The target is a small primase-like protein from Thermoplasmatales archaeon E-plasma.

Target sequence: MQVPVLVEGNHDVEALREIGFKGHIIKINRGLSLDIFAEKIARNFPDVIILMDFDRKGKSIKERLVILLKSYGCNINGDLWDFIMKNYNIKSVEDIPWLVRKVLSDSEFGIKNRF

Starting binder sequence: VSIEEFISKFKKVIRKKKKVSKKDLSSYDWLAFVYLKLLYGIAVKKKNLKAKRKIIEAFKSLLSGDSSDYSEIFKEIIEEIFNQ

Computed backbone of the complex, before any changes:
């Protein structure tokens, strides 16, 4: 079973698809309390990856989801979120494709130089 | 396998959405590749050869399907980059 990535909205889904992620992406269901949403996620998925936006709101949602999912016995991976938040100045998951392309560009990465 | 070959494979997978195989990387493997690419960018910028080598070994493990604990591998890489 594929481990789902939890994101905030449609543009985040599109961004992950653009960089080639083919797995399960689940948007936060704004029609439910976070508690009910987290319970539904934990019942269906033993493990999740969290990628909220990299701003104050996204951090708050992430912190709350981590607590709730753990309480329902779900394992949470937020390592990429923590890393991006600490090391890069982007605000949204929607910006990840641009960030990845920039890191891989010839000027930043040097991939096209003479080997 | 050289680092250039791994990077080339990454570029193709990320940029072009390859329709190659259903035995493609798991969700963790996909995000681990993204994470490792970003770490590699930092290691290059800092000119940290030891971190670059650790990241290359992590790439190899992911592609071979041998990887057992990405959390620990990432911790070692992060310590190498930022503990200097």
């Amino acid at each position: 079973m594929q481990v789902p990535v939890l994101v905030e909205g449609n543009h985040d889904v599109e961004a992950l698809r653009e960089i080639g992620f083919k797995g399960h992406i689940i948007k936060i269901n704004r029609g439910l309390s976070l508690d009910i949403f987290a319970e539904k996620i934990a019942r269906n998925f033993p493990d999740v990856i969290i990628l909220m936006d990299f701003d104050r709101k996204g951090k708050s949602i992430k912190e709350r989801l981590v607590i709730l999912l753990k309480s329902y016995g779900c394992n949470i991976n937020g390592d990429l979120w923590d890393f991006i938040m600490k090391n890069y100045n982007i605000k949204s998951v929607e910006d990840i494709p641009w960030l990845v392309r920039k890191v891989l560009s010839d000027s930043e990465f040097g991939i096209k130089n003479r080997f | 396998v050289s680092i250039e070959e791994f990077i080339s494979k990454f570029k193709k997978v990320i940029r072009k959405k390859k329709k190659v195989s259903k035995k493609d990387l798991s969700s963790y493997d996909w995000l681990a590749f993204v994470y490792l690419k970003l770490l590699y960018g930092i290691a290059v910028k800092k000119k940290n050869l030891k971190a670059k080598r650790k990241i290359i070994e992590a790439f190899k493990s992911l592609l071979s399907g041998d990887s057992s604990d990405y959390s620990e591998i990432f911790k070692e890489i992060i310590e190498e980059i930022f503990n200097q």

All structures and binding outcomes here are computer predictions, not measurements.

## Mutant 1

What does L31M, in the binder's second helix, do to the starting design?

Result: The mutant is a better predicted binder and becomes the baseline, the design that further mutations build on and are compared with. The start has no reliable binding pose, whereas M31 settles against target I49, N77 and L80. Methionine's flexible, unbranched chain may fit this mostly nonpolar patch more easily than leucine does.

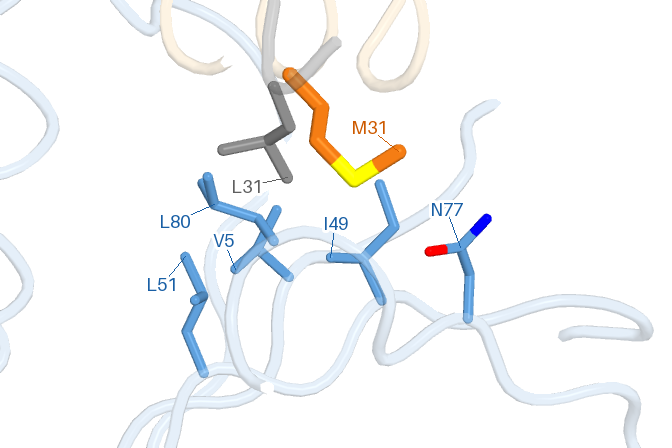
L31M near target I49, N77 and L80, with the old side chain gray, the new one orange and target residues blue. The close-ups each come from a single predicted structure, whose polar contacts are dashed; a bond that most other predictions lack is treated as absent in the text.

## Mutant 2

How does the binder respond to L38N in helix 2 with F82H in a loop?

Result: Predicted binding is far poorer, and no dependable pose remains. In the baseline, L38 nestles among target F83, I84, Y88, L99, V100 and V103, and its backbone hydrogen-bonds to Y88. Binder F82 only grazes target N87. Placing polar asparagine in that greasy pocket is the likelier cause.

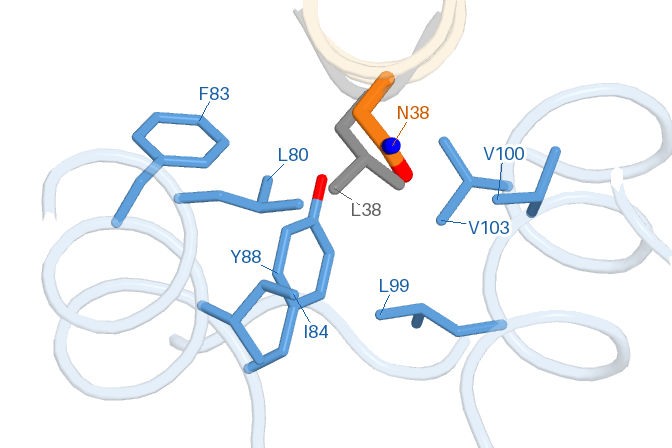
L38N laid onto the baseline pose, among target F83, I84, Y88, L99, V100 and V103.

## Mutant 3

What follows from S27G and K45V, both in helix 2?

Result: This is a poorer predicted binder, with no clear pose. Binder S27 lies against target V3 and F21 and hydrogen-bonds to the V3 backbone, while K45 has no lasting contact. Glycine removes the hydroxyl and tends to loosen helices, either of which could matter.

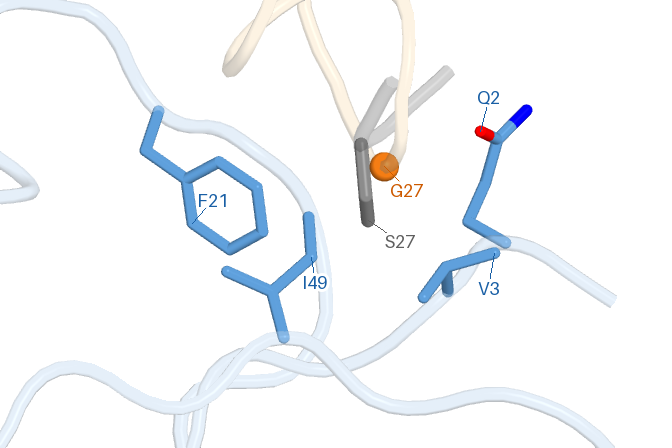
S27G near target V3, F21 and I49.

## Mutant 4

What happens with G41P alone, in helix 2?

Result: The mutant is a much poorer predicted binder and cannot be placed reliably. Binder G41 only brushes target V103 and S107, so there is little contact to lose. Proline lacks a backbone NH, and probably distorts the helix or crowds the target.

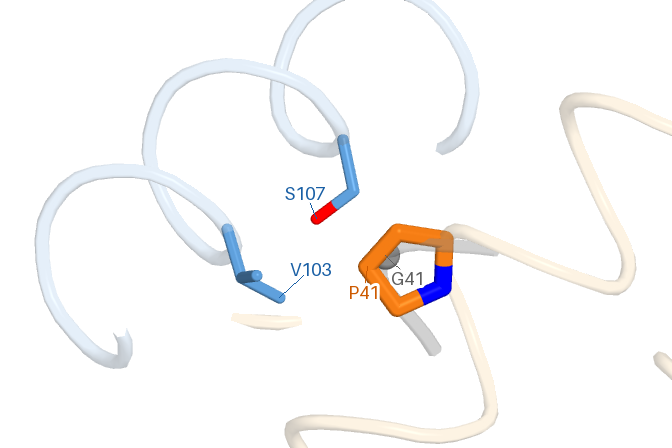
G41P beside target V103 and S107.

## Mutant 5

How do L38F and F82G compare with the baseline?

Result: They make a far poorer predicted binder, without a trustworthy pose. Phenylalanine is hydrophobic, but its ring may be too bulky for the pocket that L38 fills between target F83, Y88 and V100. Losing binder F82, which skims target N87, could also contribute.

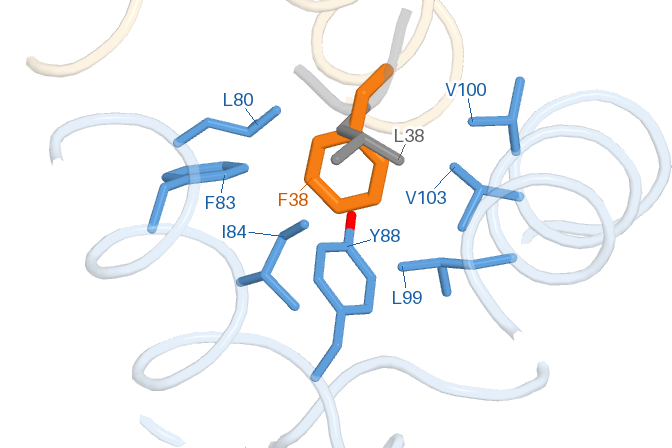
L38F laid onto the baseline pose, among target F83, I84, Y88, L99, V100 and V103.

## Mutant 6

What comes of V34M and K37R in helix 2?

Result: The pair yields a poorer predicted binder, and the pose becomes uncertain. In the baseline, V34 rests on target L80 and K37 on target L104. Both mutations keep the chemical character but add size, so there may be little spare room at one or both sites.

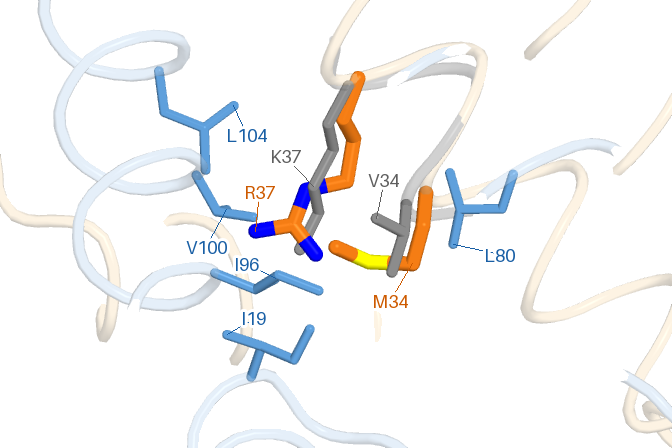
V34M and K37R near target L80, V100 and L104.

## Mutant 7

How does M31F alone affect the design?

Result: It is a poorer predicted binder. M31 contacts target I49, N77 and L80, but phenylalanine gives no convincing pose. Since leucine gives none either, this site appears to want a slender, flexible chain as well as hydrophobicity.

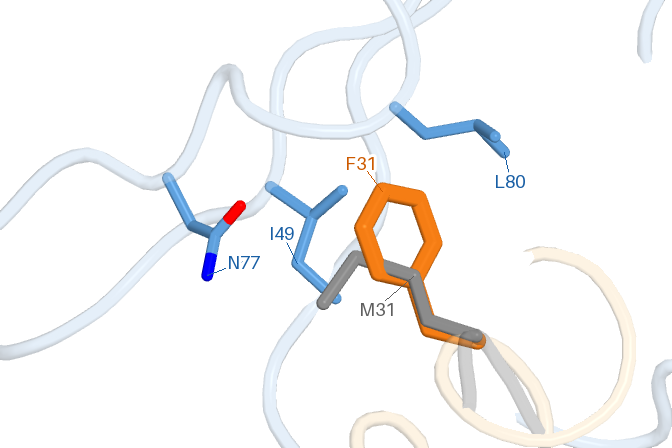
M31F beside target I49, N77 and L80.

## Mutant 8

What about the neighboring mutations S27T and Y28E?

Result: Predicted binding is poorer, with no well-defined pose. Threonine keeps the hydroxyl that S27 offers the target V3 backbone, but adds a branch. Glutamate replaces a ring that covers target V3, I49 and N77 with a negative charge. Either change could be responsible.

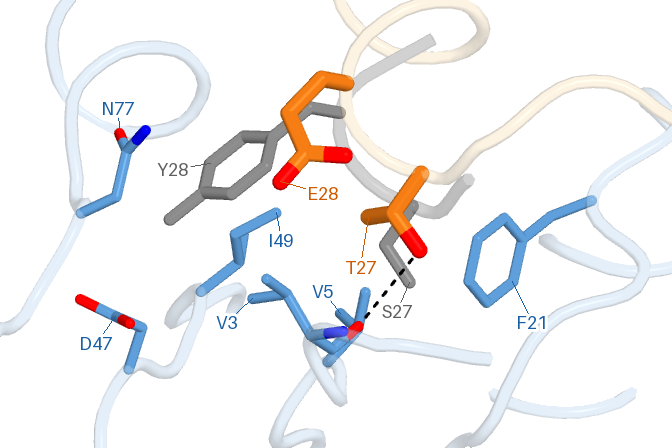
S27T and Y28E near target V3, F21, D47, I49 and N77.

## Mutant 9

What is the effect of Y35R in helix 2 with K52M in helix 3?

Result: A better predicted binder emerges, and both mutations enter the baseline. Like the tyrosine, R35 lies against target L80 and F83, and it adds a salt bridge to target D79. Binder position 52 has no steady contact either way, so arginine is the more obvious contributor, though it is not tested alone.

Elsewhere, binder F10 replaces I3 and E4 against target L104, binder M31 reaches target F21, and binder W30 leaves target L16.

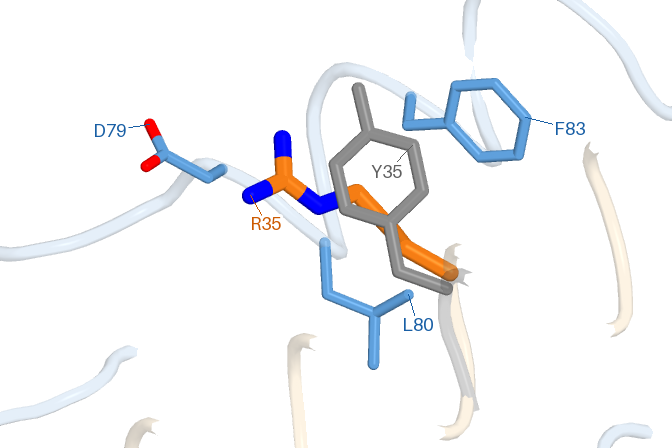
Y35R beside target D79, L80 and F83.

## Mutant 10

What do E4K in helix 1 and I78D in helix 4 bring?

Result: This mutant is a better predicted binder and takes over as the baseline. Neither position touches the target consistently, before or after, and the contacts do not explain the gain. Binder I14 now meets target L104, while binder R35 loses target L80 and D79. That salt bridge therefore seems dispensable.

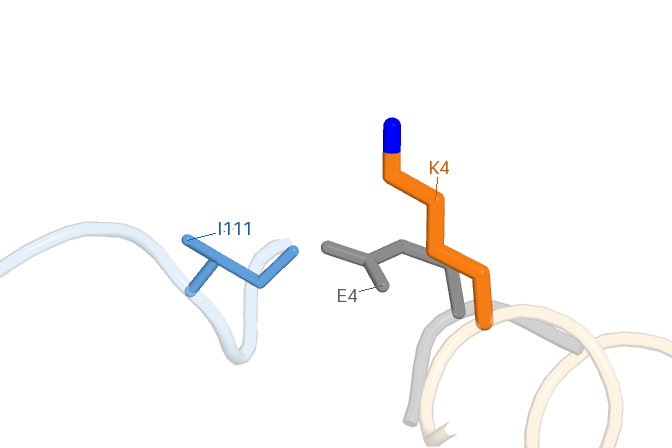
E4K shown with target I111.

## Mutant 11

How does the design fare with methionine at two sites, S27M and L38M?

Result: It is a far poorer predicted binder. M27 contacts target V5, F21 and I49 but gives up serine's hydrogen bond to V3. M38 keeps target F83, I84, Y88 and L99, yet loses V100, V103 and the backbone hydrogen bond to Y88. Binder I14 also leaves target L104. Weakening two anchors at once may explain the size of the drop.

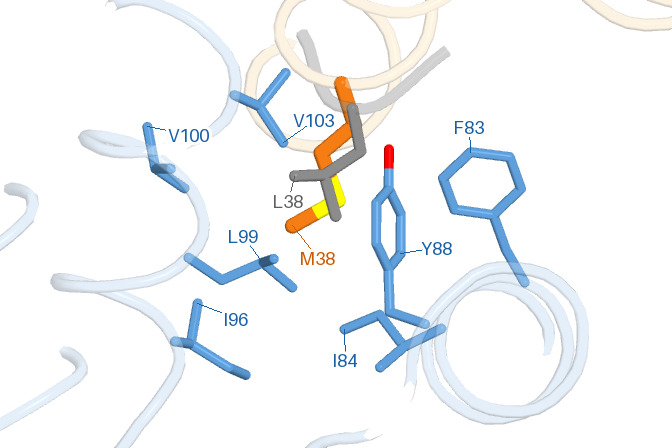
L38M among target F83, I84, Y88, L99, V100 and V103.

## Mutant 12

Where do L38I and V44A, both in helix 2, leave the binder?

Result: They leave it a poorer predicted binder. I38 retains target F83, Y88, L99 and V100, but misses I84, V103 and the backbone hydrogen bond. A44 only grazes target S107, where valine sits snugly. Isoleucine is leucine's size but branches nearer the backbone, which suggests that shape matters in this pocket.

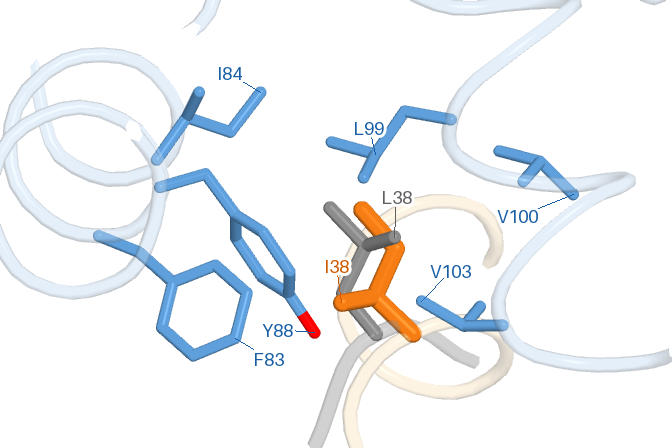
L38I among target F83, I84, Y88, L99, V100 and V103.

## Mutant 13

What happens when F10R in helix 1 accompanies V44Q?

Result: The outcome is a poorer predicted binder. Q44 keeps valine's contact with target S107, but R10 does not hold target L104 as phenylalanine does. The pose shifts, with binder I14 also leaving L104 and binder I3 meeting target I19. A charged side chain is probably a poor partner for that leucine.

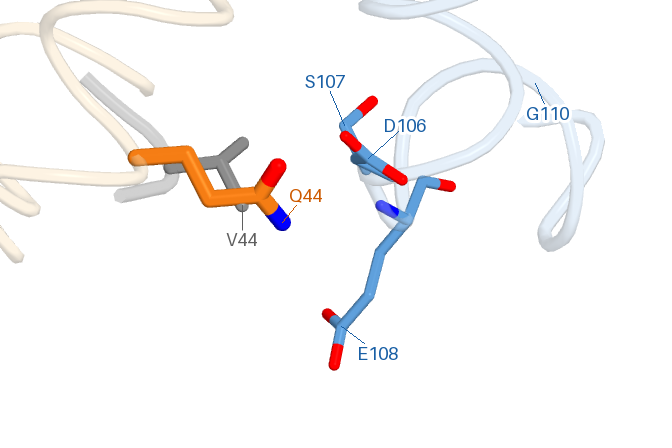
V44Q near target D106, S107 and E108.

## Mutant 14

How do I14R in helix 1 and I42T in helix 2 play out?

Result: Together they give a poorer predicted binder. R14 scarcely reaches target L104. Binder I42 lies against target F83, N87 and Y88, whereas T42 merely skims Y88 and V103. Binder L38 also loses target I84 and its hydrogen bond to Y88. A new hydrogen bond from binder W30 to the target G20 backbone apparently cannot offset the lost packing.

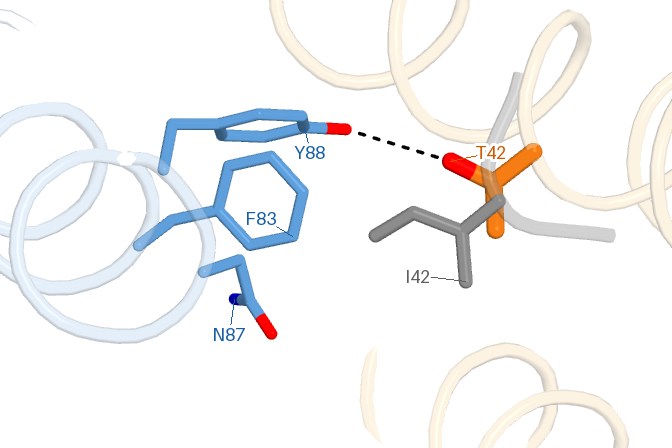
I42T beside target F83, N87 and Y88.

## Mutant 15

What do the nonpolar swaps F10L and I42V do?

Result: Predicted binding is poorer. L10 loses phenylalanine's contact with target L104, and V42 keeps target N87 and Y88 but loses F83. Both side chains are smaller than the originals, so reach seems to count along with hydrophobicity.

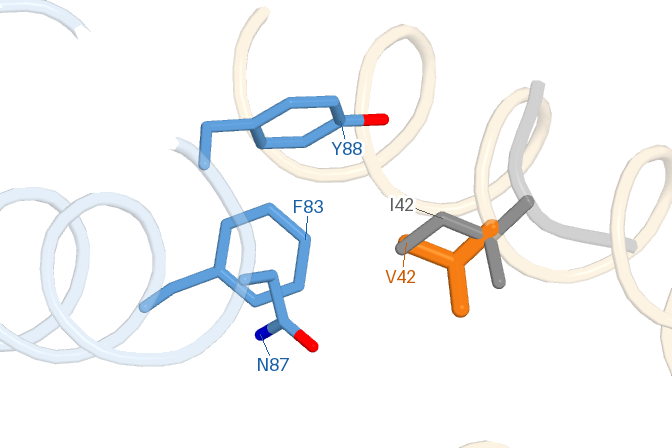
I42V beside target F83, N87 and Y88.

## Mutant 16

What results from I7T in helix 1 with W30F in helix 2?

Result: The mutant is a better predicted binder, so both mutations carry forward. T7 sits against target S107 and E108, which isoleucine only brushes. F30 keeps tryptophan's contacts with target I19, G20 and F21, and binder Y40 gains target S107. A small polar residue may suit the polar end of the target helix, though the smaller ring could also be helping.

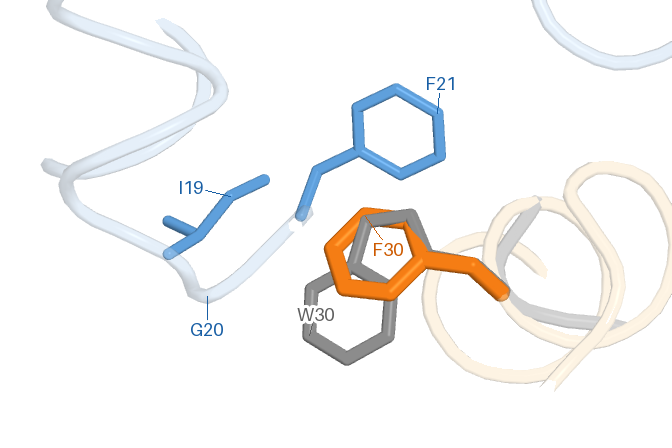
W30F against target I19, G20 and F21.

## Mutant 17

How does the baseline respond to F10Y with L39A in helix 2?

Result: This is a poorer predicted binder. Y10 rests on target L104, which F10 now only grazes, but binder I14 loses that contact. A39 still touches target F83, presumably covering less of it than leucine. New contacts from binder F74 to target D79 and binder F82 to target N87 do not appear to compensate.

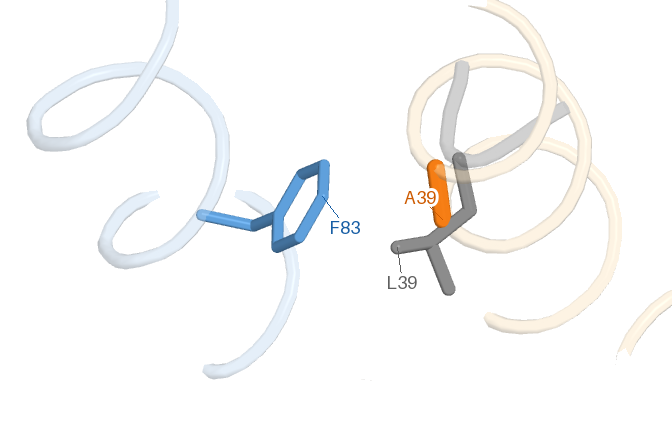
L39A beside target F83.

## The resulting design

The best design is mutant 16, which carries E4K, I7T, W30F, L31M, Y35R, K52M and I78D. It is a far better predicted binder than the start, with a confidently modelled interface.

Final binder sequence: VSIKEFTSKFKKVIRKKKKVSKKDLSSYDFMAFVRLKLLYGIAVKKKNLKAMRKIIEAFKSLLSGDSSDYSEIFKEIDEEIFNQ

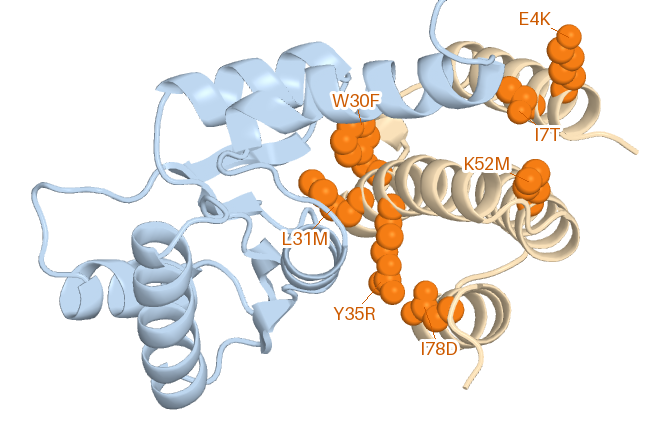
The final complex, with the target pale blue, the binder pale orange and the side chains that differ from the start as orange spheres.

## What this target wants

The predictions favor a binder whose second helix lies along the target's hydrophobic surface. Most mutations come in pairs, so preferences at single positions are largely inferred.

At the center, binder position 38 favors leucine, which fills the pocket of target F83, I84, Y88, L99, V100 and V103. Every mutant replacing it is a poorer predicted binder. Nearby, binder I42 and L39 supply nonpolar bulk against target F83, compact V34 meets target L80, and R35 lies along both.

Toward the target's strands, the predictions favor flexible methionine at binder position 31 over leucine or phenylalanine. They also favor serine at 27 to hydrogen-bond to the target V3 backbone, tyrosine at 28 over target I49, and an aromatic ring at 30 against target I19, G20 and F21.

On the other flank, the favored binder keeps F10 and I14 near target L104. Binder T7, Y40 and V44 meet target S107, and binder K11 forms a salt bridge with target E108.

The predictions argue against proline at binder position 41, polar or charged replacements for hydrophobic contacts, added bulk around positions 34 and 37, and trimming position 39 or 42.